# Side-chain replacements in a nanobody designed against glutathione S-transferase alpha-4

The target is the C-terminal domain of rat glutathione S-transferase alpha-4.

Target sequence: DLKERVRIDMYADGTQDLMMMIIGAPFKAPQEKEESLALAVKRAKNRYFPVFEKILKDHGEAFLVGNQLSWADIQLLEAILMVEEVSAPVLSDFPLLQAFKTRISNIPTIKKFLQPGSQRKPPP

Starting nanobody (numbered sequentially, not by an antibody scheme): QLQLVESGGGLVQAGGSLRLSCTASGSGYNMGWFRQGPGKEREFVAYIFWIGGNTYYADSVKGRFTISRDNAKNTLYLQMNSLKSEDTAVYYCAAIKLFGFRPTVWGKGTRVTVSS

Co-folded model of the target and the binder:
Amino acid sequence: DLKERVRIDMYADGTQDLMMMIIGAPFKAPQEKEESLALAVKRAKNRYFPVFEKILKDHGEAFLVGNQLSWADIQLLEAILMVEEVSAPVLSDFPLLQAFKTRISNIPTIKKFLQPGSQRKPPP
Amino acid sequence: QLQLVESGGGLVQAGGSLRLSCTASGSGYNMGWFRQGPGKEREFVAYIFWIGGNTYYADSVKGRFTISRDNAKNTLYLQMNSLKSEDTAVYYCAAIKLFGFRPTVWGKGTRVTVSS
Repeated sequence: DLKERVRIDMYADGTQDLMMMIIGAPFKAPQEKEESLALAVKRAKNRYFPVFEKILKDHGEAFLVGNQLSWADIQLLEAILMVEEVSAPVLSDFPLLQAFKTRISNIPTIKKFLQPGSQRKPPP
Repeated sequence: QLQLVESGGGLVQAGGSLRLSCTASGSGYNMGWFRQGPGKEREFVAYIFWIGGNTYYADSVKGRFTISRDNAKNTLYLQMNSLKSEDTAVYYCAAIKLFGFRPTVWGKGTRVTVSS
């Protein structure tokens, strides 16, 4: 469905700057690293997570788009886990995102990929 | 243990092109190129997501460098065009844990020198 594909792309792109602030931070000067990570956590809590919490609430389904796993769900899970590595707990004010994280993390192919040391290919 | 081997570095004239390769012994990682110039800290160059294949670039290389991968060969590429003297560096391939943000494996690097 073209409308679903556009929405998947839009949601995946919505986390790009957040994820890249975290990915790039180890390669900055020490003060710039701390500032970049602090900003990433602040933006996650004040902008990105509230938006996705509302999307989950308004959609009312297990997944961000439609009723099946998509790239959007995988990107959001990745962003959540990245932010949690920097500052846990970060989802205390976002119960739907907490449930989402658990739900997507426990999909069998994704759960196996999250195991320590796994080199398995991600799900299609 | 995942292993990464870079190749393709060398001496090239300013304005020229060079293609770097990084062969991985496994798959399932986000991958990136990083570089360290003379007297400088290692810096981010380009990144490719494992799922979906979205790409991201440092501002200094945007429009000139292209990251790509060949899953059949477990090989990551960096096409470098319109090279400048400031692109002189040792270039490193890195694997990033798919649901994390820190590189977990680094290659040994391949040296690129851009002369005037």

All structures and effects on binding described here are computed, not measured.

## Design 1: G52Y/L98D/F99L/G100A

With G52Y/L98D/F99L/G100A in the starting nanobody, predicted affinity falls. Originally, binder L98 rests on target F113, and binder F99 lies among target I74, L77, E78, L81, F113 and L114, while the two glycines only graze the surface. The variant cannot be placed reliably. A new charge and a lost ring may suit this mostly nonpolar patch poorly, but the four effects cannot be separated.

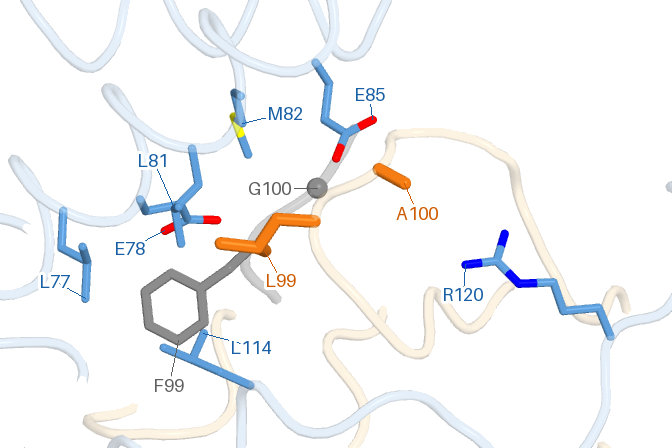
F99L and G100A near target L77, E78, L81, M82 and E85, with old side chains gray, new ones orange and target residues blue. Here and below, any dashes link polar atoms that lie close in one sampled model; the text counts only contacts that most of the models share.

## Design 2: I51V

I51V, also made in the starting nanobody, is predicted to improve binding. The isoleucine touches target W71 and I74. Valine, one carbon smaller, meets target W71 and Q75 and forms a backbone hydrogen bond to Q16. The nanobody shifts, bringing its Y56 against target D17 and its F99 against target I110, so the shorter side chain may allow a closer overall fit. This design becomes the current lead.

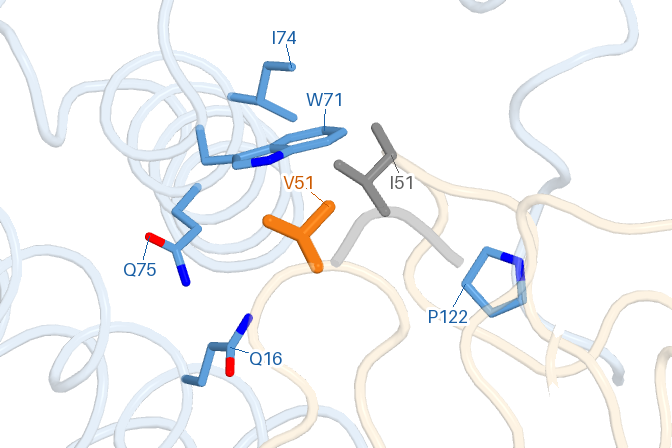
I51V beside target Q16, W71, I74 and Q75.

## Design 3: Y56F

Y56F is expected to reduce affinity greatly. In the current lead, the tyrosine lies against target Q16, D17 and M20 and hydrogen-bonds to both the backbone and side chain of D17. Phenylalanine keeps Q16 and M20 in a shifted pose but loses D17. Only the hydroxyl is removed, which suggests that its hydrogen bonds anchor this region.

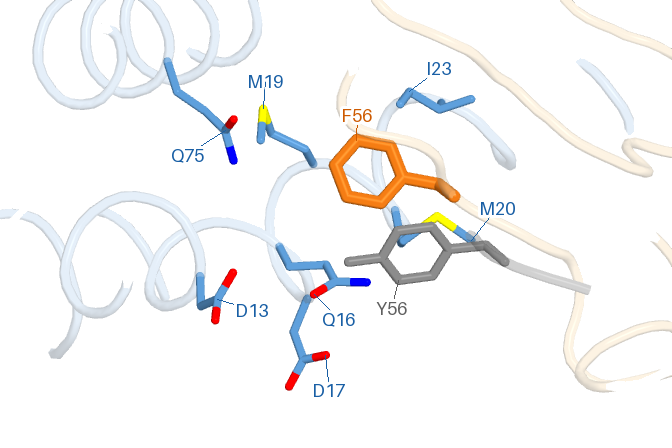
Y56F with target Q16, D17 and M20.

## Design 4: F99S

Predicted affinity falls sharply with F99S. The phenylalanine sits among target I74, L77, E78, L81, I110, F113 and L114, its backbone hydrogen-bonded to E78. The serine variant yields no dependable bound structure. A small polar side chain probably cannot fill this largely hydrophobic pocket.

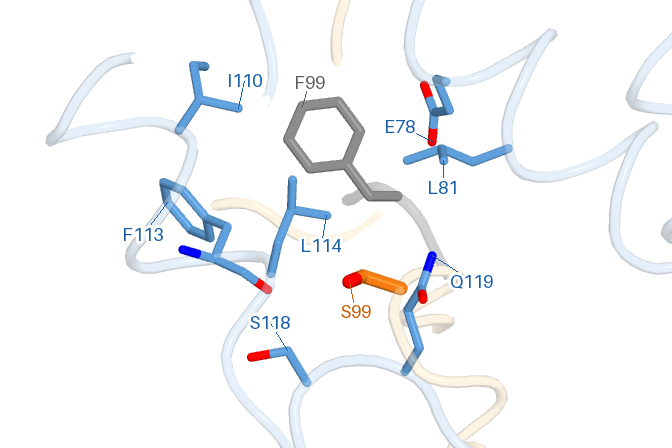
F99S laid onto the earlier pose, near target E78, L81, I110, F113 and L114.

## Design 5: V51W

The modelled interface deteriorates with V51W. Tryptophan reaches target I74 and F113 but gives up valine's contacts with W71 and Q75 and the backbone bond to Q16. As the nanobody moves, its Y47 leaves target M20 and its F49 leaves target Q16 and I23. New contacts, including a hydrogen bond from binder Y56 to target Q75, apparently do not make up for the displacement.

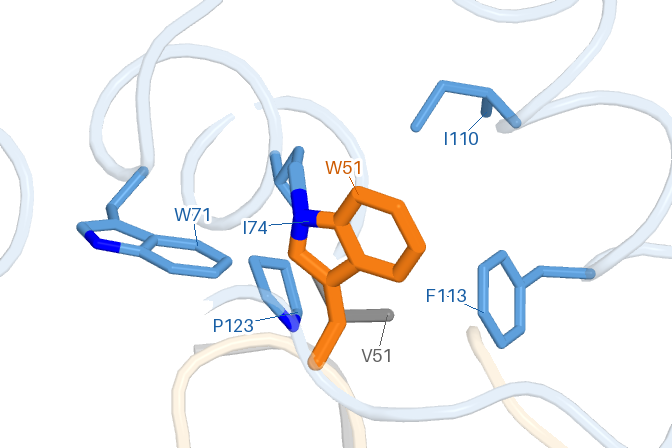
V51W near target W71, I74 and F113, with the old binder laid onto the new pose.

## Design 6: F99L

F99L alone is predicted to weaken binding substantially. Leucine retains target L77, E78, I110 and L114 and the backbone bond to E78, but no longer reaches I74, L81 or F113. The pose changes, and binder F49 loses target I23. Hydrophobicity alone seems insufficient in a pocket that the broad aromatic ring fills more completely.

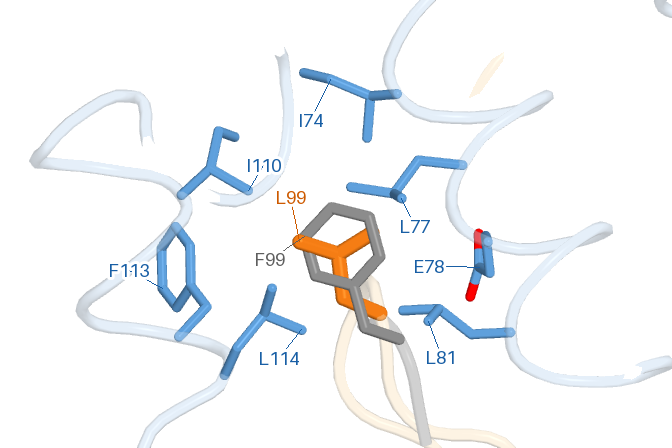
F99L among target I74, L77, E78, L81, I110, F113 and L114.

## Design 7: L98P

With L98P, predicted affinity falls steeply. Leucine rests on target I74, whereas proline only brushes target E78 and F113. The repositioned nanobody gains some contacts, but its F49 loses target Q16 and I23, and its V51 loses the bond to Q16. Proline restricts the backbone and may distort the loop that presents binder F99.

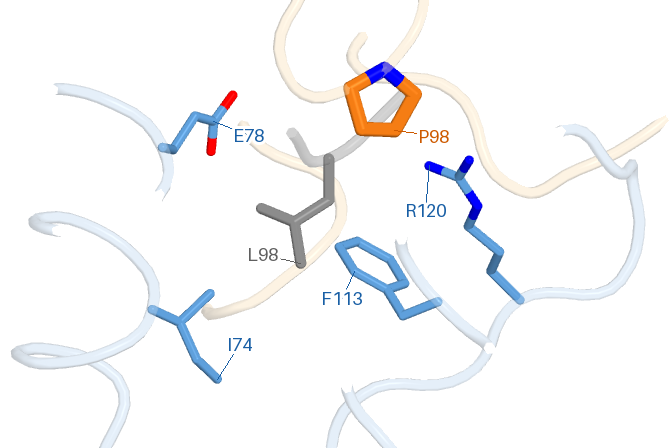
L98P beside target I74, E78 and F113.

## Design 8: W50I/Y56I/G100K/R102E

The combination W50I/Y56I/G100K/R102E is predicted to impair binding severely. Binder I56 keeps only target M20, losing Q16 and the hydrogen bonds to D17. Binder position 100 trades a marginal contact with target M82 for one with Q115, while positions 50 and 102 have no stable partner before or after. The pose also shifts. Losing target D17 is a plausible cause, as in design 3, although the other replacements may contribute.

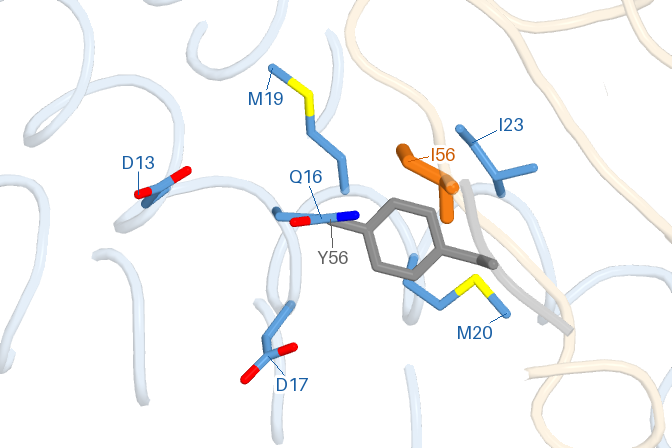
Y56I with target Q16, D17 and M20.

## Design 9: R102L

R102L is expected to reduce affinity markedly. Neither arginine nor leucine makes a lasting contact with the target here, so the contacts do not explain the result.

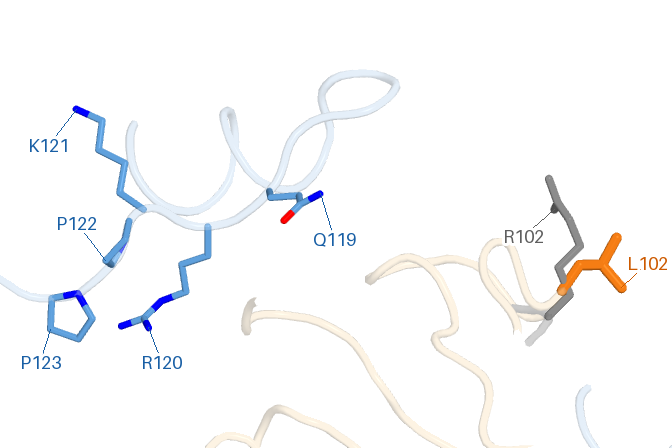
R102L with target Q119, R120, K121, P122 and P123.

## Design 10: Y56E

Y56E is predicted to weaken binding greatly. It removes the ring that lies on target Q16 and M20 and the hydroxyl that bonds to D17, and no reliable pose emerges. A glutamate carboxylate cannot donate hydrogen bonds and would probably be repelled by target D13 and D17.

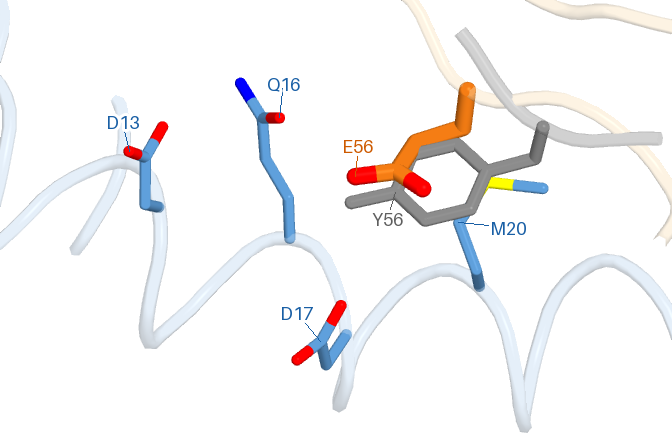
Y56E near target D13, Q16, D17 and M20.

## Design 11: V51F

Predicted affinity falls with V51F. Like tryptophan, phenylalanine contacts target I74 and F113 in place of W71 and Q75, and the backbone bond to Q16 disappears. Binder F44 and F49 find new partners, but binder F49 loses its contact with target Q16, and binder N54 its hydrogen bond there. Both aromatic replacements thus suggest that bulk at position 51 dislodges the nanobody from its preferred seat.

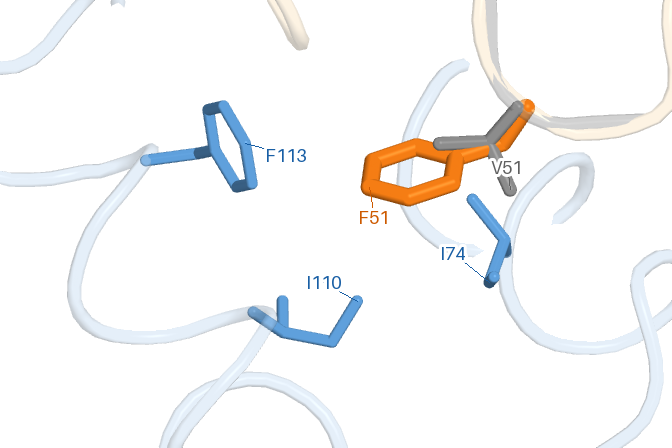
V51F near target I74, I110 and F113, with the old binder laid onto the new pose.

## Design 12: F49Y

The modelled interface deteriorates severely with F49Y. The phenylalanine lies against target Q16, M19 and I23, and the tyrosine variant has no well-defined placement. Burying a hydroxyl on this mostly nonpolar surface without a hydrogen-bond partner is a likely penalty.

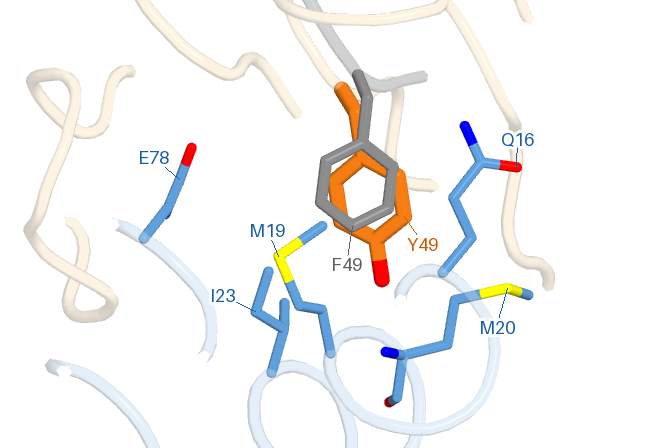
F49Y beside target Q16, M19, M20 and I23.

## Design 13: V51F/N54T/F101T/R102K

Together, V51F/N54T/F101T/R102K are expected to reduce affinity sharply. Binder T101 keeps target M82 and E85 and adds I22 and hydrogen bonds to E85. However, binder positions 51 and 54 both lose their bonds to target Q16, and in the altered pose binder F99 loses target I74 and its bond to E78. Binder position 102 still has no stable partner. V51F is unfavorable alone, and the shares of the other three are unresolved.

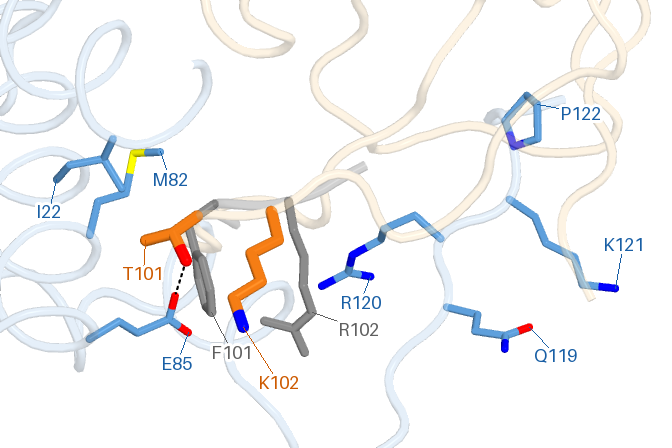
F101T and R102K with target I22, M82, E85 and Q119.

## Design 14: N54S/I96T/G100F/F101S

With N54S/I96T/G100F/F101S, predicted affinity rises. Binder F100 lies against target S118 and Q119, whereas glycine only grazed M82. Binder S101 keeps target M82 and hydrogen-bonds to E85, which the phenylalanine merely touched. Binder S54 preserves the bond to target Q16, while binder T96 loses isoleucine's contact with target I23. The added ring and the polar partner for E85 may explain the gain, although neither is tested alone. All four replacements pass into the current lead.

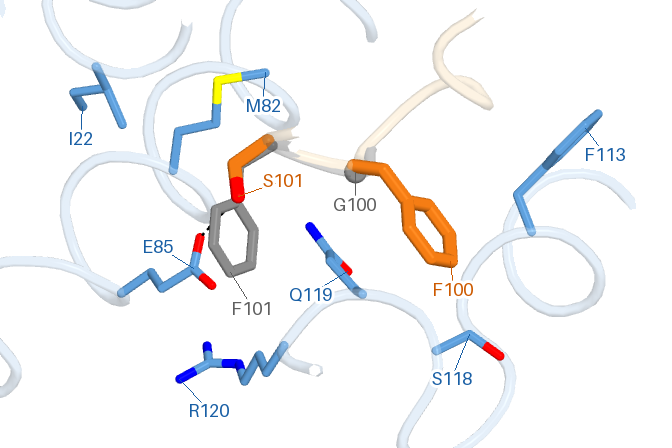
F101S and G100F near target M82, E85, S118 and Q119.

## Design 15: S101L

S101L is predicted to impair binding substantially. Serine touches target M82 and bonds to E85, a bond that leucine's side chain cannot make, and the variant cannot be positioned with confidence. Earlier leads accommodate phenylalanine here, so any need for a small polar residue may depend on neighbors such as binder F100.

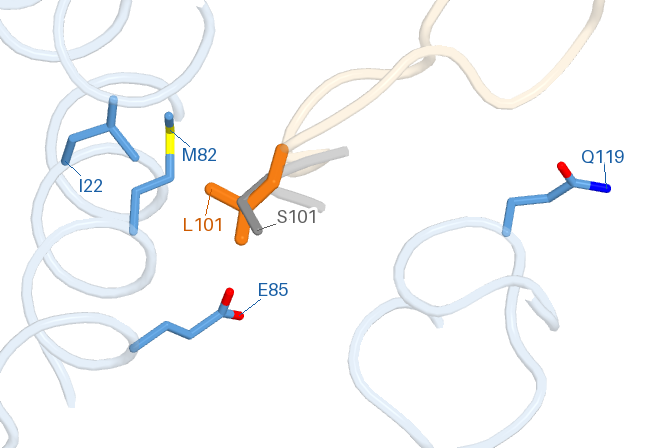
S101L beside target I22, M82 and E85.

## Design 16: S54G

S54G is expected to enhance affinity. Serine contacts and hydrogen-bonds to target Q16, whereas glycine hardly reaches it, so the contacts do not account for the gain. Glycine's backbone freedom may ease the turn in this loop. The replacement is carried into the current lead.

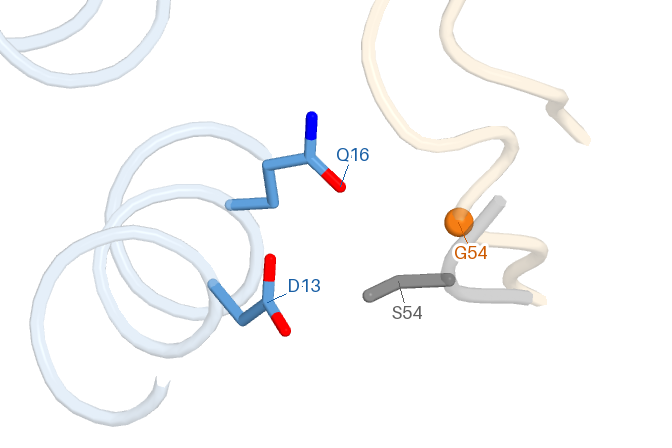
S54G near target D13 and Q16.

## Design 17: Y56R

Y56R leaves predicted affinity essentially unchanged. Arginine keeps the contacts with target Q16 and M20, and exchanges tyrosine's hydrogen bonds to D17 for salt bridges with D13 and D17 and a bond to the D13 backbone. Its long stem and positive tip appear to serve much as the ring and hydroxyl do. The current lead retains tyrosine.

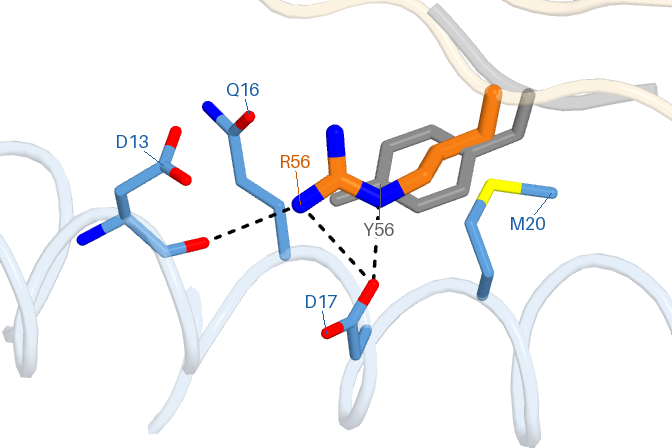
Y56R with target D13, Q16, D17 and M20.

## The final design and what the target favors

Design 16 is the best overall. It carries I51V/N54G/I96T/G100F/F101S, and its predicted affinity is far above that of the starting nanobody.

Final sequence: QLQLVESGGGLVQAGGSLRLSCTASGSGYNMGWFRQGPGKEREFVAYIFWVGGGTYYADSVKGRFTISRDNAKNTLYLQMNSLKSEDTAVYYCAATKLFFSRPTVWGKGTRVTVSS

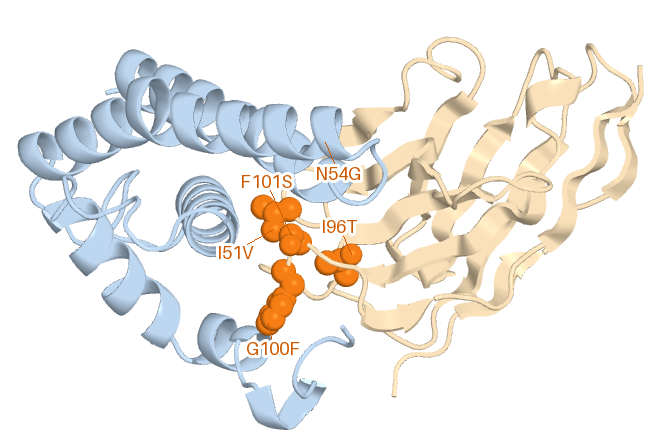
The final complex, with the target pale blue, the binder pale orange and side chains that differ from the start as orange spheres.

The predictions favor an interface built on three aromatic binder residues. F99 fills the pocket lined by target I74, L77, L81, I110, F113 and L114, where leucine and serine fall well short. Binder F49 covers target M19, M20 and I23 and does best without a hydroxyl. Binder position 56 needs to lie along target Q16 and M20 while engaging acidic D17, as tyrosine and arginine do and phenylalanine does not.

Around these, the models favor a compact valine at binder position 51, with its backbone bonded to target Q16, and glycine at binder position 54. Binder F100 against target Q119 and P122, and binder S101 bonded to target E85, are supported as part of a combination. Binder N30 bonds to target E78, and binder F34, F44, Y47 and W106 cover target M20, I23 and F27, although these positions are untested.

In the binder, the predictions argue against large aromatics at 51, negative charge at 56, proline at 98 and leucine at 101. They also favor arginine over leucine at 102, even though it lies near the like charge of target K33 in the final model.